# Variants of a minibinder against the enamine deaminase RidA

The target was the enamine deaminase RidA from Planctomycetota.

Target sequence: MKSGLTVAMNGKFMTSPQICRIGDSPRWADIVIYQGIARWVEVASDLSAPAATQIRQVLQQIDATLDQIGSSRESLLQIIIHLADLADAAELNQQWDQWVPPGHAPVRACVQSGLGSGCKVEMIIEAAVS

Starting binder sequence: DLETLDHFQALFDSGEMGAALFRAFERFAQDNVKKSETIRERALALMRKNGFEKHAERLLEKYRQ

The two are predicted to dock like this:
């Protein structure tokens, strides 16, 4: 077995893999960080807004979460994008192409999906954290 | 706005809340807790009815600040 369990003595060593879970819900975590990779999901808070606005808000919320966890857009690994309507893909790509740093595009998939009431975009993110 | 709150109400009622939608709901509630008594009271009720007591307490703490 390669994972080591080491008793921390005065906080000097910890060799066991540690999963950091951020959030207060028994049903889900808000952010999970494991072995240098953070995982989370973003949707817009303004569910009455049109898709263009929700897309902008989600990208801004990703930036805020990256800042919260000490990461950056350059460290994005993968983003899965759910659109309620693929007709919005052109608007998504216009904003996306401005947002992604040159040379640092993450793995990406964009698919149509049934989303909850009012939600027009959902993004599932993995990012490297140091 | 109240239309956004109605969307969150519907999501709770349908059982379609998940991590991201709940985070969006909490962010919405936190942003409006001092601006709208209607939003504050309805958000608190939704949180408590659905077992999110810690989040309801956090919203009240924000309101009191």
């Amino acid at each position: 077995m390669k994972s080591g369990l080491t008793v921390a003595m005065n906080g000097k060593f910890m060799t066991s893999p540690q999963i950091c879970r951020i959030g207060d819900s028994p049903r889900w975590a808000d952010i999970v960080i494991y072995q240098g990779i953070a995982r989370w999901v973003e949707v817009a808070s303004d569910l009455s807004a049109p898709a263009a606005t929700q897309i902008r808000q989600v990208l801004q919320q990703i930036d805020a979460t990256l800042d919260q966890i000490g990461s950056s857009r350059e460290s994005l690994l993968q983003i899965i994008i759910h659109l309620a309507d693929l007709a919005d893909a052109a608007e998504l790509n216009q904003q996306w192409d401005q947002w992604v740093p040159p040379g640092h595009a993450p793995v990406r998939a964009c698919v149509q999906s049934g989303l909850g009431s009012g939600c027009k975009v959902e993004m599932i993110i993995e990012a490297a954290v140091s | 706005d109240l239309e956004t709150l109605d969307h969150f109400q519907a999501l709770f009622d349908s059982g379609e809340m998940g991590a991201a939608l709940f985070r969006a709901f909490e962010r919405f509630a936190q942003d409006n807790v001092k601006k709208s008594e209607t939003i504050r009271e309805r958000a608190l009720a939704l949180m408590r009815k659905n077992g999110f007591e810690k989040h309801a307490e956090r919203l009240l703490e924000k309101y009191r600040q």

All structures and binding outcomes here were predicted by computation, and none was tested experimentally.

1. The first variant changed the binder's R to L at position 27 and F to Y at position 52, and gave a large predicted loss against the starting design. Binder R27, in helix 2, had rested against target Q61, and binder F52, in a loop, against target W28. The variant could not be placed reliably on the target. Losing a long, charged side chain beside a polar residue or adding a hydroxyl beside the tryptophan could each have been costly, but the two effects were not separated. The starting design remained the baseline.

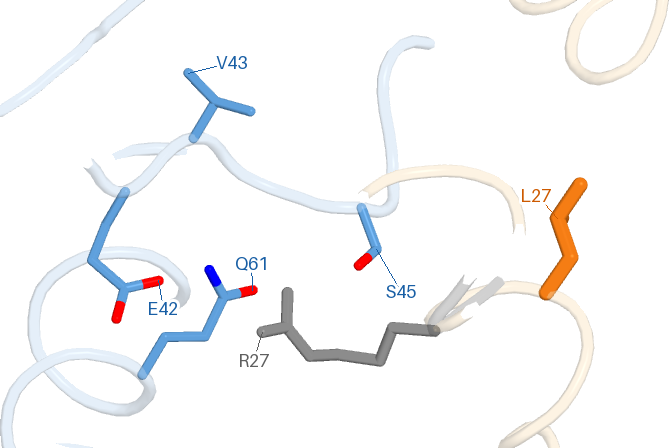
R to L at position 27, overlaid on the earlier design's pose near target E42, S45 and Q61, with the old side chain in gray, the new one in orange and target residues in blue. Only one of the repeated predictions is pictured each time, with dashes for its possible hydrogen bonds; the text counts only contacts that most of the models share.

2. With A to I at position 24, predicted affinity was lower. The alanine, in helix 2, had sat against target S45 and formed a backbone hydrogen bond with it. No dependable binding geometry emerged for the isoleucine variant, possibly because such a close approach left little room for a branched side chain. The mutation was dropped.

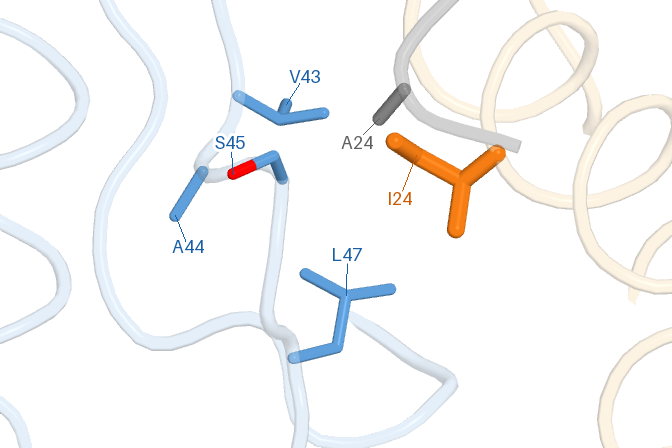
A to I at position 24, with target V43, A44, S45 and L47.

3. The mutation L to Y at position 21 came out ahead in the prediction. Leucine at this helix 2 position had contacted target V43 and C119. Tyrosine kept those contacts, reached target G116 and formed a hydrogen bond to its backbone. The gain probably arose because tyrosine offered both a ring for the nonpolar side chains and a hydroxyl for the accessible main chain of a glycine-containing loop. This variant became the baseline.

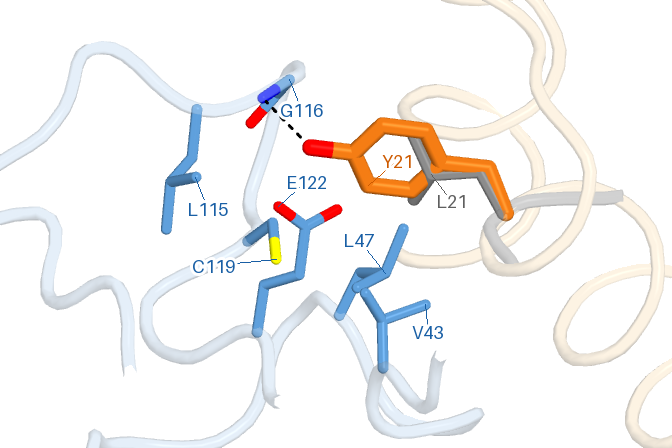
L to Y at position 21, among target V43, L47, G116 and C119.

4. Changing G to V at position 18 made the design less likely to bind, by the model. Both residues only grazed target W28 from the loop preceding helix 2, but nearby binder A20 lost its contact with target E42. Glycine permits backbone angles that valine disfavors, so the mutation may have strained the loop and shifted the start of the helix. G18 was retained.

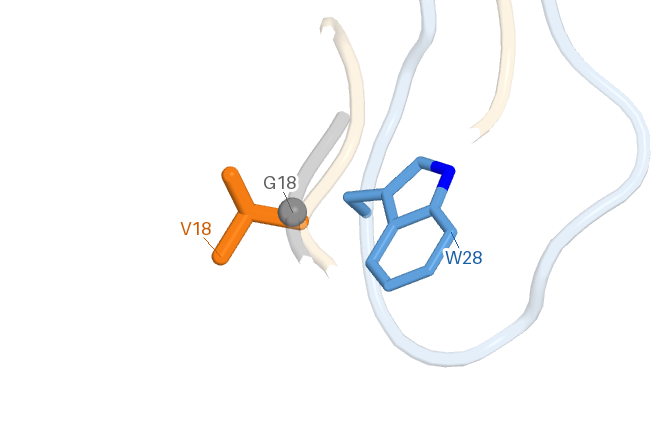
G to V at position 18, beside target W28.

5. A large predicted loss followed from H to S at position 7. The histidine, in helix 1, had lain against target L47, S117 and G118 and was hydrogen-bonded to S117, thereby bridging two target loops. The model found no convincing bound arrangement for the variant. Serine can also form hydrogen bonds, but it was presumably too short to span this site. The baseline did not change.

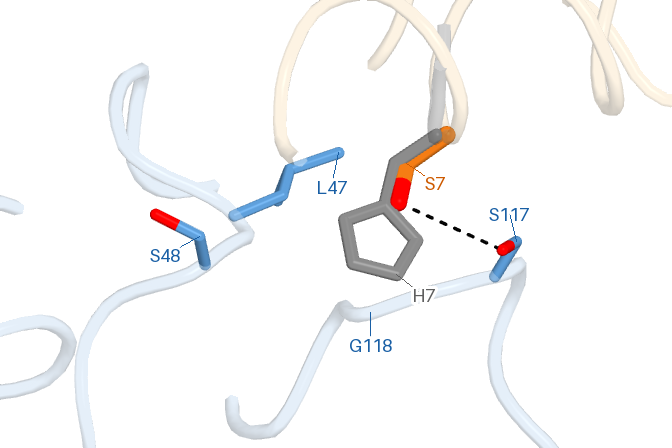
H to S at position 7, with target L47, S48, S117 and G118.

6. The mutation M to V at position 17 was predicted to be harmless, leaving the design about level with the baseline. Methionine and valine alike made only marginal contact with target W28, so there appeared to be little interaction to lose at this loop position. With no advantage evident, the mutation was not carried forward.

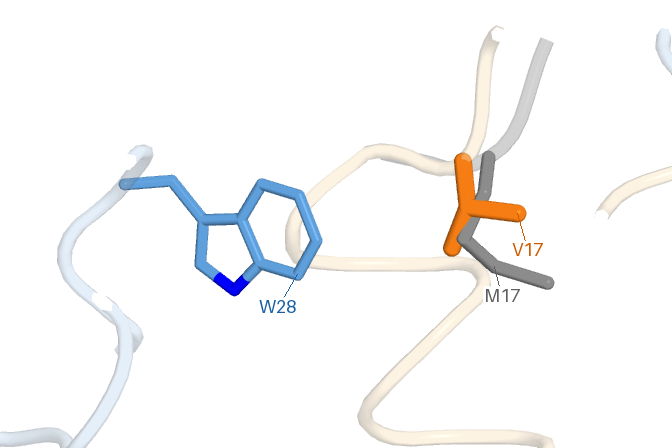
M to V at position 17, near target W28.

7. Combining A to S at position 19 with A to S at position 24 produced a predicted gain. Binder S19 lay against target W28, as the alanine had. Binder A24 had touched target V43 and made a backbone hydrogen bond to target S45, whereas S24 touched both and bonded to the backbone of V43. Elsewhere, binder M17 settled against W28, while binder R23 lost its hydrogen bond to the backbone of target V41. A small hydroxyl-bearing side chain plausibly suited the close approach of helix 2 to the target's main chain, although neither mutation could be credited alone. Both entered the baseline.

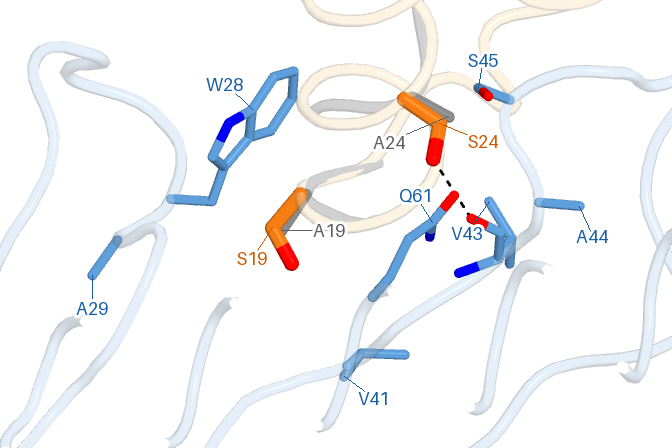
A to S at positions 19 and 24, with target W28, A29, V43, A44 and S45.

8. The variant carrying F to L at position 8 and K to I at position 54 came out far behind in the prediction. Binder F8, in helix 1, had contacted target S45 and L47, but leucine reached only L47. Binder K54, in helix 4, had lain against target D24, whereas isoleucine made no consistent contact. Binder S24 also lost its packing against target V43. Reduced coverage by the smaller leucine, removal of a positive charge near an aspartate, or both could have accounted for the result. Neither mutation was kept.

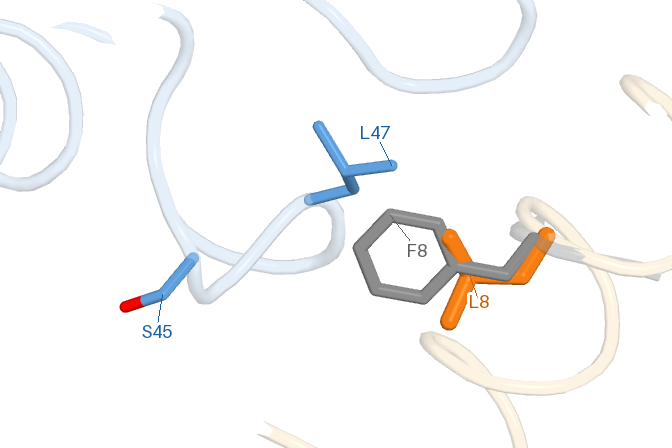
F to L at position 8, with target S45 and L47.

9. Predicted affinity was much lower with G to I at position 18. The glycine had scarcely touched target W28, and the variant had no well-defined position on the target, so direct contacts did not explain the loss. Like valine, isoleucine branches close to the backbone, and the two results together suggested that this loop needed the flexibility or small size of glycine. The baseline kept G18.

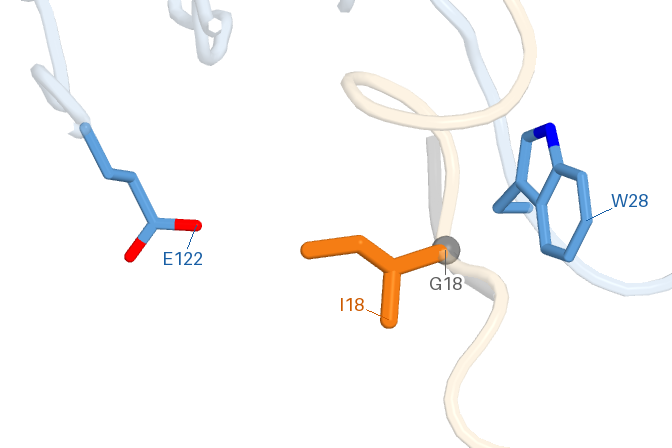
G to I at position 18, with target W28 and E122.

10. Together, T to L at position 4 and L to I at position 11 were predicted to be helpful. In helix 1, binder T4 had formed hydrogen bonds with target D46 and S48 and with the backbone of L47 and S48; leucine replaced these with packing against D46 and L47. Binder I11 contacted target G116 and S117, just as L11 had. Binder Y21 gained contact with L47, and binder R23 formed a salt bridge with target D30 and regained its bond to the target V41 backbone, while giving up a hydrogen bond to target T65. Binder D1 lost its hydrogen bond to S48 but no longer sat near the like charge of D46. The binder seemed to have settled into a better overall fit, though the share owed to each mutation was unknown. Both were carried into the baseline.

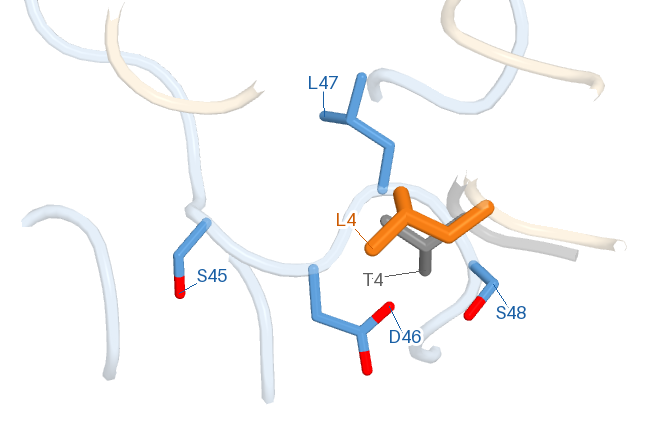
T to L at position 4, alongside target S45, D46, L47 and S48.

11. Pairing M to V at position 17 with A to E at position 20 led to a large predicted loss. Valine maintained the methionine's contact with target W28. Glutamate, in helix 2, lay against target V41, E42 and V43 as alanine had, but brought a negative charge close to target E122. The salt bridge from binder R23 to target D30 and a hydrogen bond from binder H55 to target D24 both disappeared. Because the valine alone had been neutral on an earlier baseline, charge repulsion at position 20 was the likelier cause. The variant was set aside.

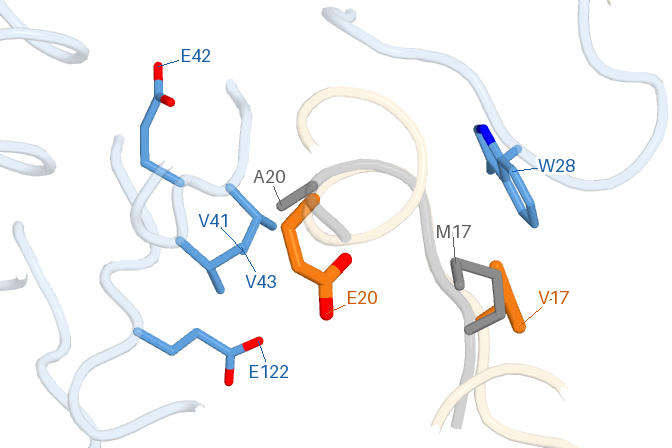
A to E at position 20 and M to V at position 17, with target W28, V41, E42, V43 and E122.

12. With E to M at position 16 and A to L at position 20, the design was much less likely to bind, by the model. Binder E16, in a loop, had only brushed target G114, L115 and G116, while binder A20 had fitted against target V41, E42 and V43. No reliable complex was obtained for the variant. Leucine may have been too bulky for a site that accommodated a methyl group, but a contribution from position 16 could not be excluded. The baseline stood.

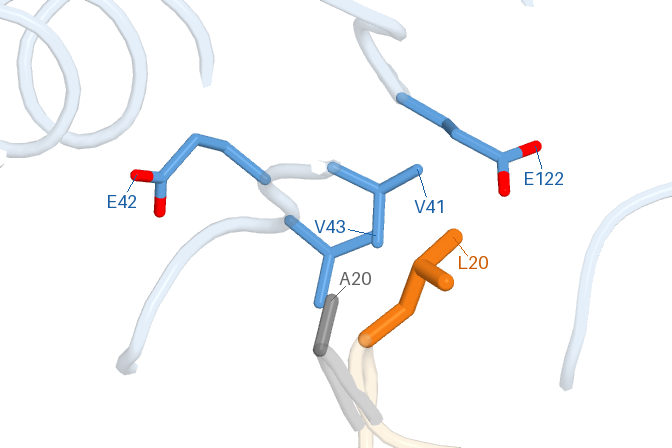
A to L at position 20, facing target V41, E42, V43 and E122.

13. The combination of H to N at position 7 and M to K at position 17 was predicted to be very harmful. In the baseline, binder H7 contacted target L47, S48, S117 and G118, with a hydrogen bond to S117, and binder M17 lay against target W28. The variant's placement was too uncertain to assign new contacts. Asparagine can mimic some of histidine's hydrogen bonding but lacks its ring, so the loss was consistent with the serine result, although the new charge at position 17 might also have mattered. Both mutations were discarded.

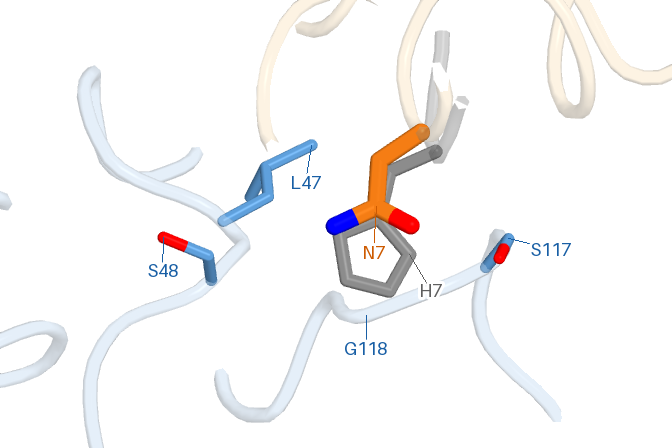
H to N at position 7, with target L47, S48, S117 and G118.

14. Changing S to M at position 19 lowered predicted affinity sharply. The serine had touched target W28 and formed hydrogen bonds with target D30 and the backbone of target A29. Methionine spread across target W28, D30, W40 and V41 without those bonds, and binder R23 lost both its packing and its salt bridge with D30. The broader contact apparently did not compensate for depriving an aspartate of its polar partners. S19 stayed in the baseline.

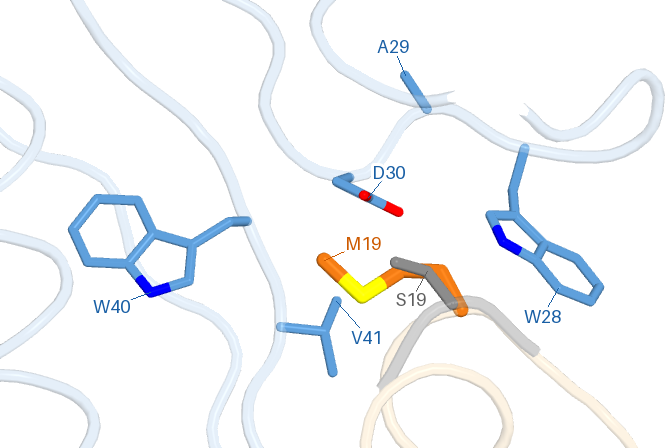
S to M at position 19, among target W28, A29, D30, W40 and V41.

15. The variant with H to T at position 7 fell far behind the baseline in the prediction. Threonine retained contact with target L47 but lost the histidine's contacts with target S48, S117 and G118, including the hydrogen bond to S117. Taken with the serine and asparagine variants, this suggested that polarity alone was insufficient, and that the reach and flat surface of the imidazole ring were needed to engage both target loops. H7 was retained.

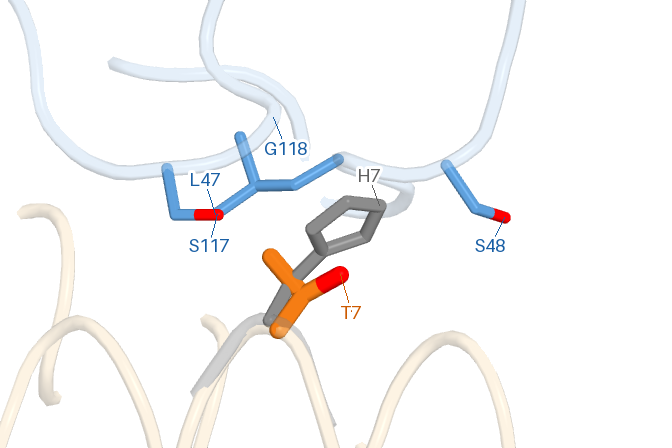
H to T at position 7, with target L47, S48, S117 and G118.

16. Predicted affinity was essentially unchanged by E to S at position 3. The glutamate, in helix 1, had rested on target S48, which the shorter serine hardly reached. That contact therefore seemed to contribute little, unlike those made by binder H7 one helical turn away. The baseline kept E3.

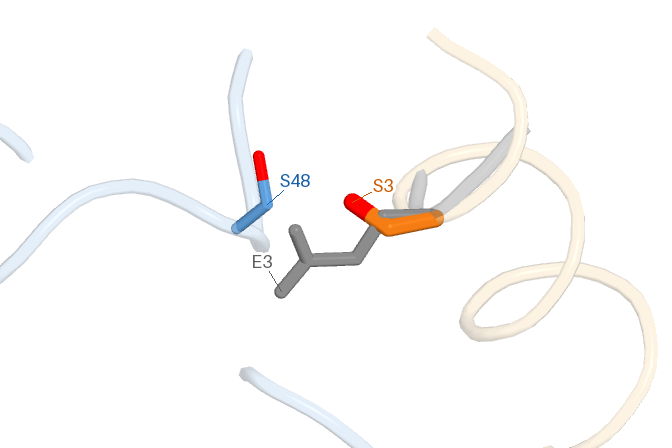
E to S at position 3, near target S48.

17. Introducing G to L at position 18 with S to Y at position 24 caused a large predicted loss. Binder G18 had made only glancing contact with target W28, and binder S24 was hydrogen-bonded to the backbone of target A44 in this baseline. The model did not settle on a binding mode for the variant. Larger residues had already been unfavorable at each position separately, so loop strain and crowding against the target were both plausible. Neither mutation was adopted.

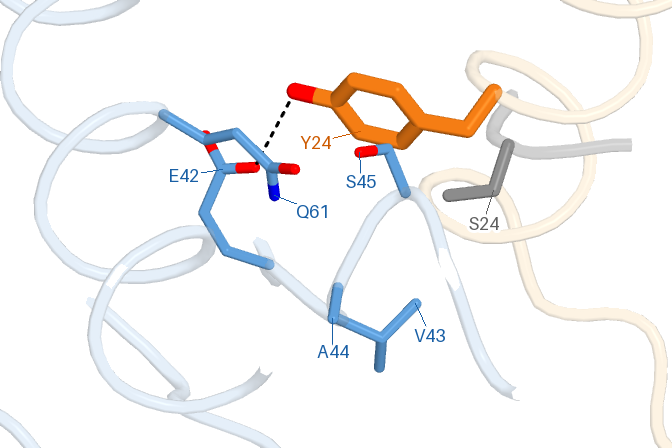
S to Y at position 24, with target V43, A44, S45 and Q61.

18. With D to S at position 1, the design was more likely to bind, by the model. The aspartate at the binder's N terminus had no persistent target contact in the baseline, and serine only skimmed target S48, so the contacts offered little explanation. Removing a negative charge from the general vicinity of target D46 may have eased longer-range repulsion. This variant became the baseline.

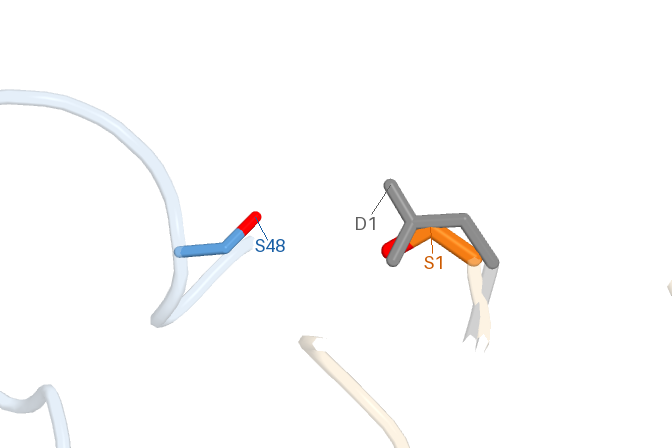
D to S at position 1, near target S48.

19. The mutation S to D at position 24 was predicted to be strongly harmful. Aspartate still touched target S45 but lacked the serine's hydrogen bond to the backbone of target A44. Binder S19 and R23 also lost their hydrogen bond and salt bridge, respectively, with target D30, although binder F52 gained contact with target P26. A charged carboxylate cannot donate a hydrogen bond as a hydroxyl does and is costly to bury, so it may have disturbed the seating of helix 2. The mutation was not kept.

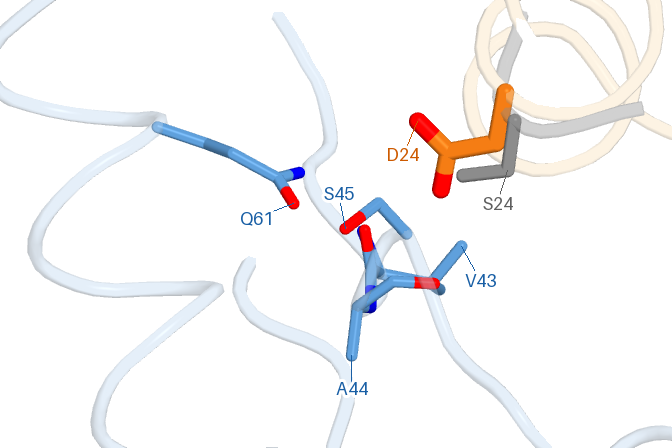
S to D at position 24, with target V43, A44, S45 and Q61.

The best design overall was variant 18, which came out far ahead of the starting design in the prediction and had a confidently modelled interface. It carried D to S at position 1, T to L at position 4, L to I at position 11, A to S at position 19, L to Y at position 21 and A to S at position 24.

Final binder sequence: SLELLDHFQAIFDSGEMGSAYFRSFERFAQDNVKKSETIRERALALMRKNGFEKHAERLLEKYRQ

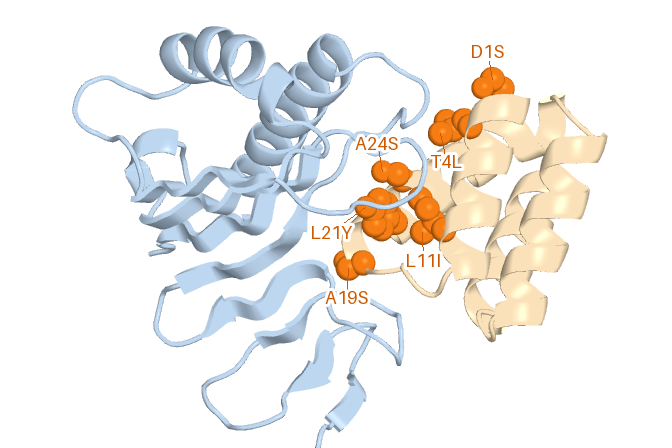
The whole final complex, with the target in pale blue, the binder in pale orange and the side chains that differ from the start as orange spheres.

The predictions favored a binder that engaged the target loops around L47 and G116 to C119 with ring-bearing side chains. Binder H7 and Y21 each spanned these loops and combined packing with a hydrogen bond. Nonpolar binder residues L4, F8 and I11 supported them, although those positions were changed only in paired mutations. Along helix 2, the preferred design had small residues facing the target: serine at position 19 to bond with target D30, alanine at position 20 against target V41 to V43, and serine at position 24 to bond with the target backbone. Binder M17, F22 and F52 gathered around target W28, while positive side chains met the target's acids, with binder R23 pairing with D30 and E42 and binder R58 with D24. Of these, F22 and the two arginines were never varied, so their importance was inferred from the modelled structure alone.

The predictions disfavored shorter side chains at binder position 7, replacement of the glycine at position 18, added bulk at positions 19, 20 and 24, and negative charge at positions 1, 20 and 24, with the evidence for position 20 coming only from paired mutations. Serine at position 3 and valine at position 17 were tolerated. Overall, the model preferred rings and nonpolar groups against the target's loops, a low-profile face on helix 2, and hydrogen-bond donors or positive charges beside target D24, D30 and E42.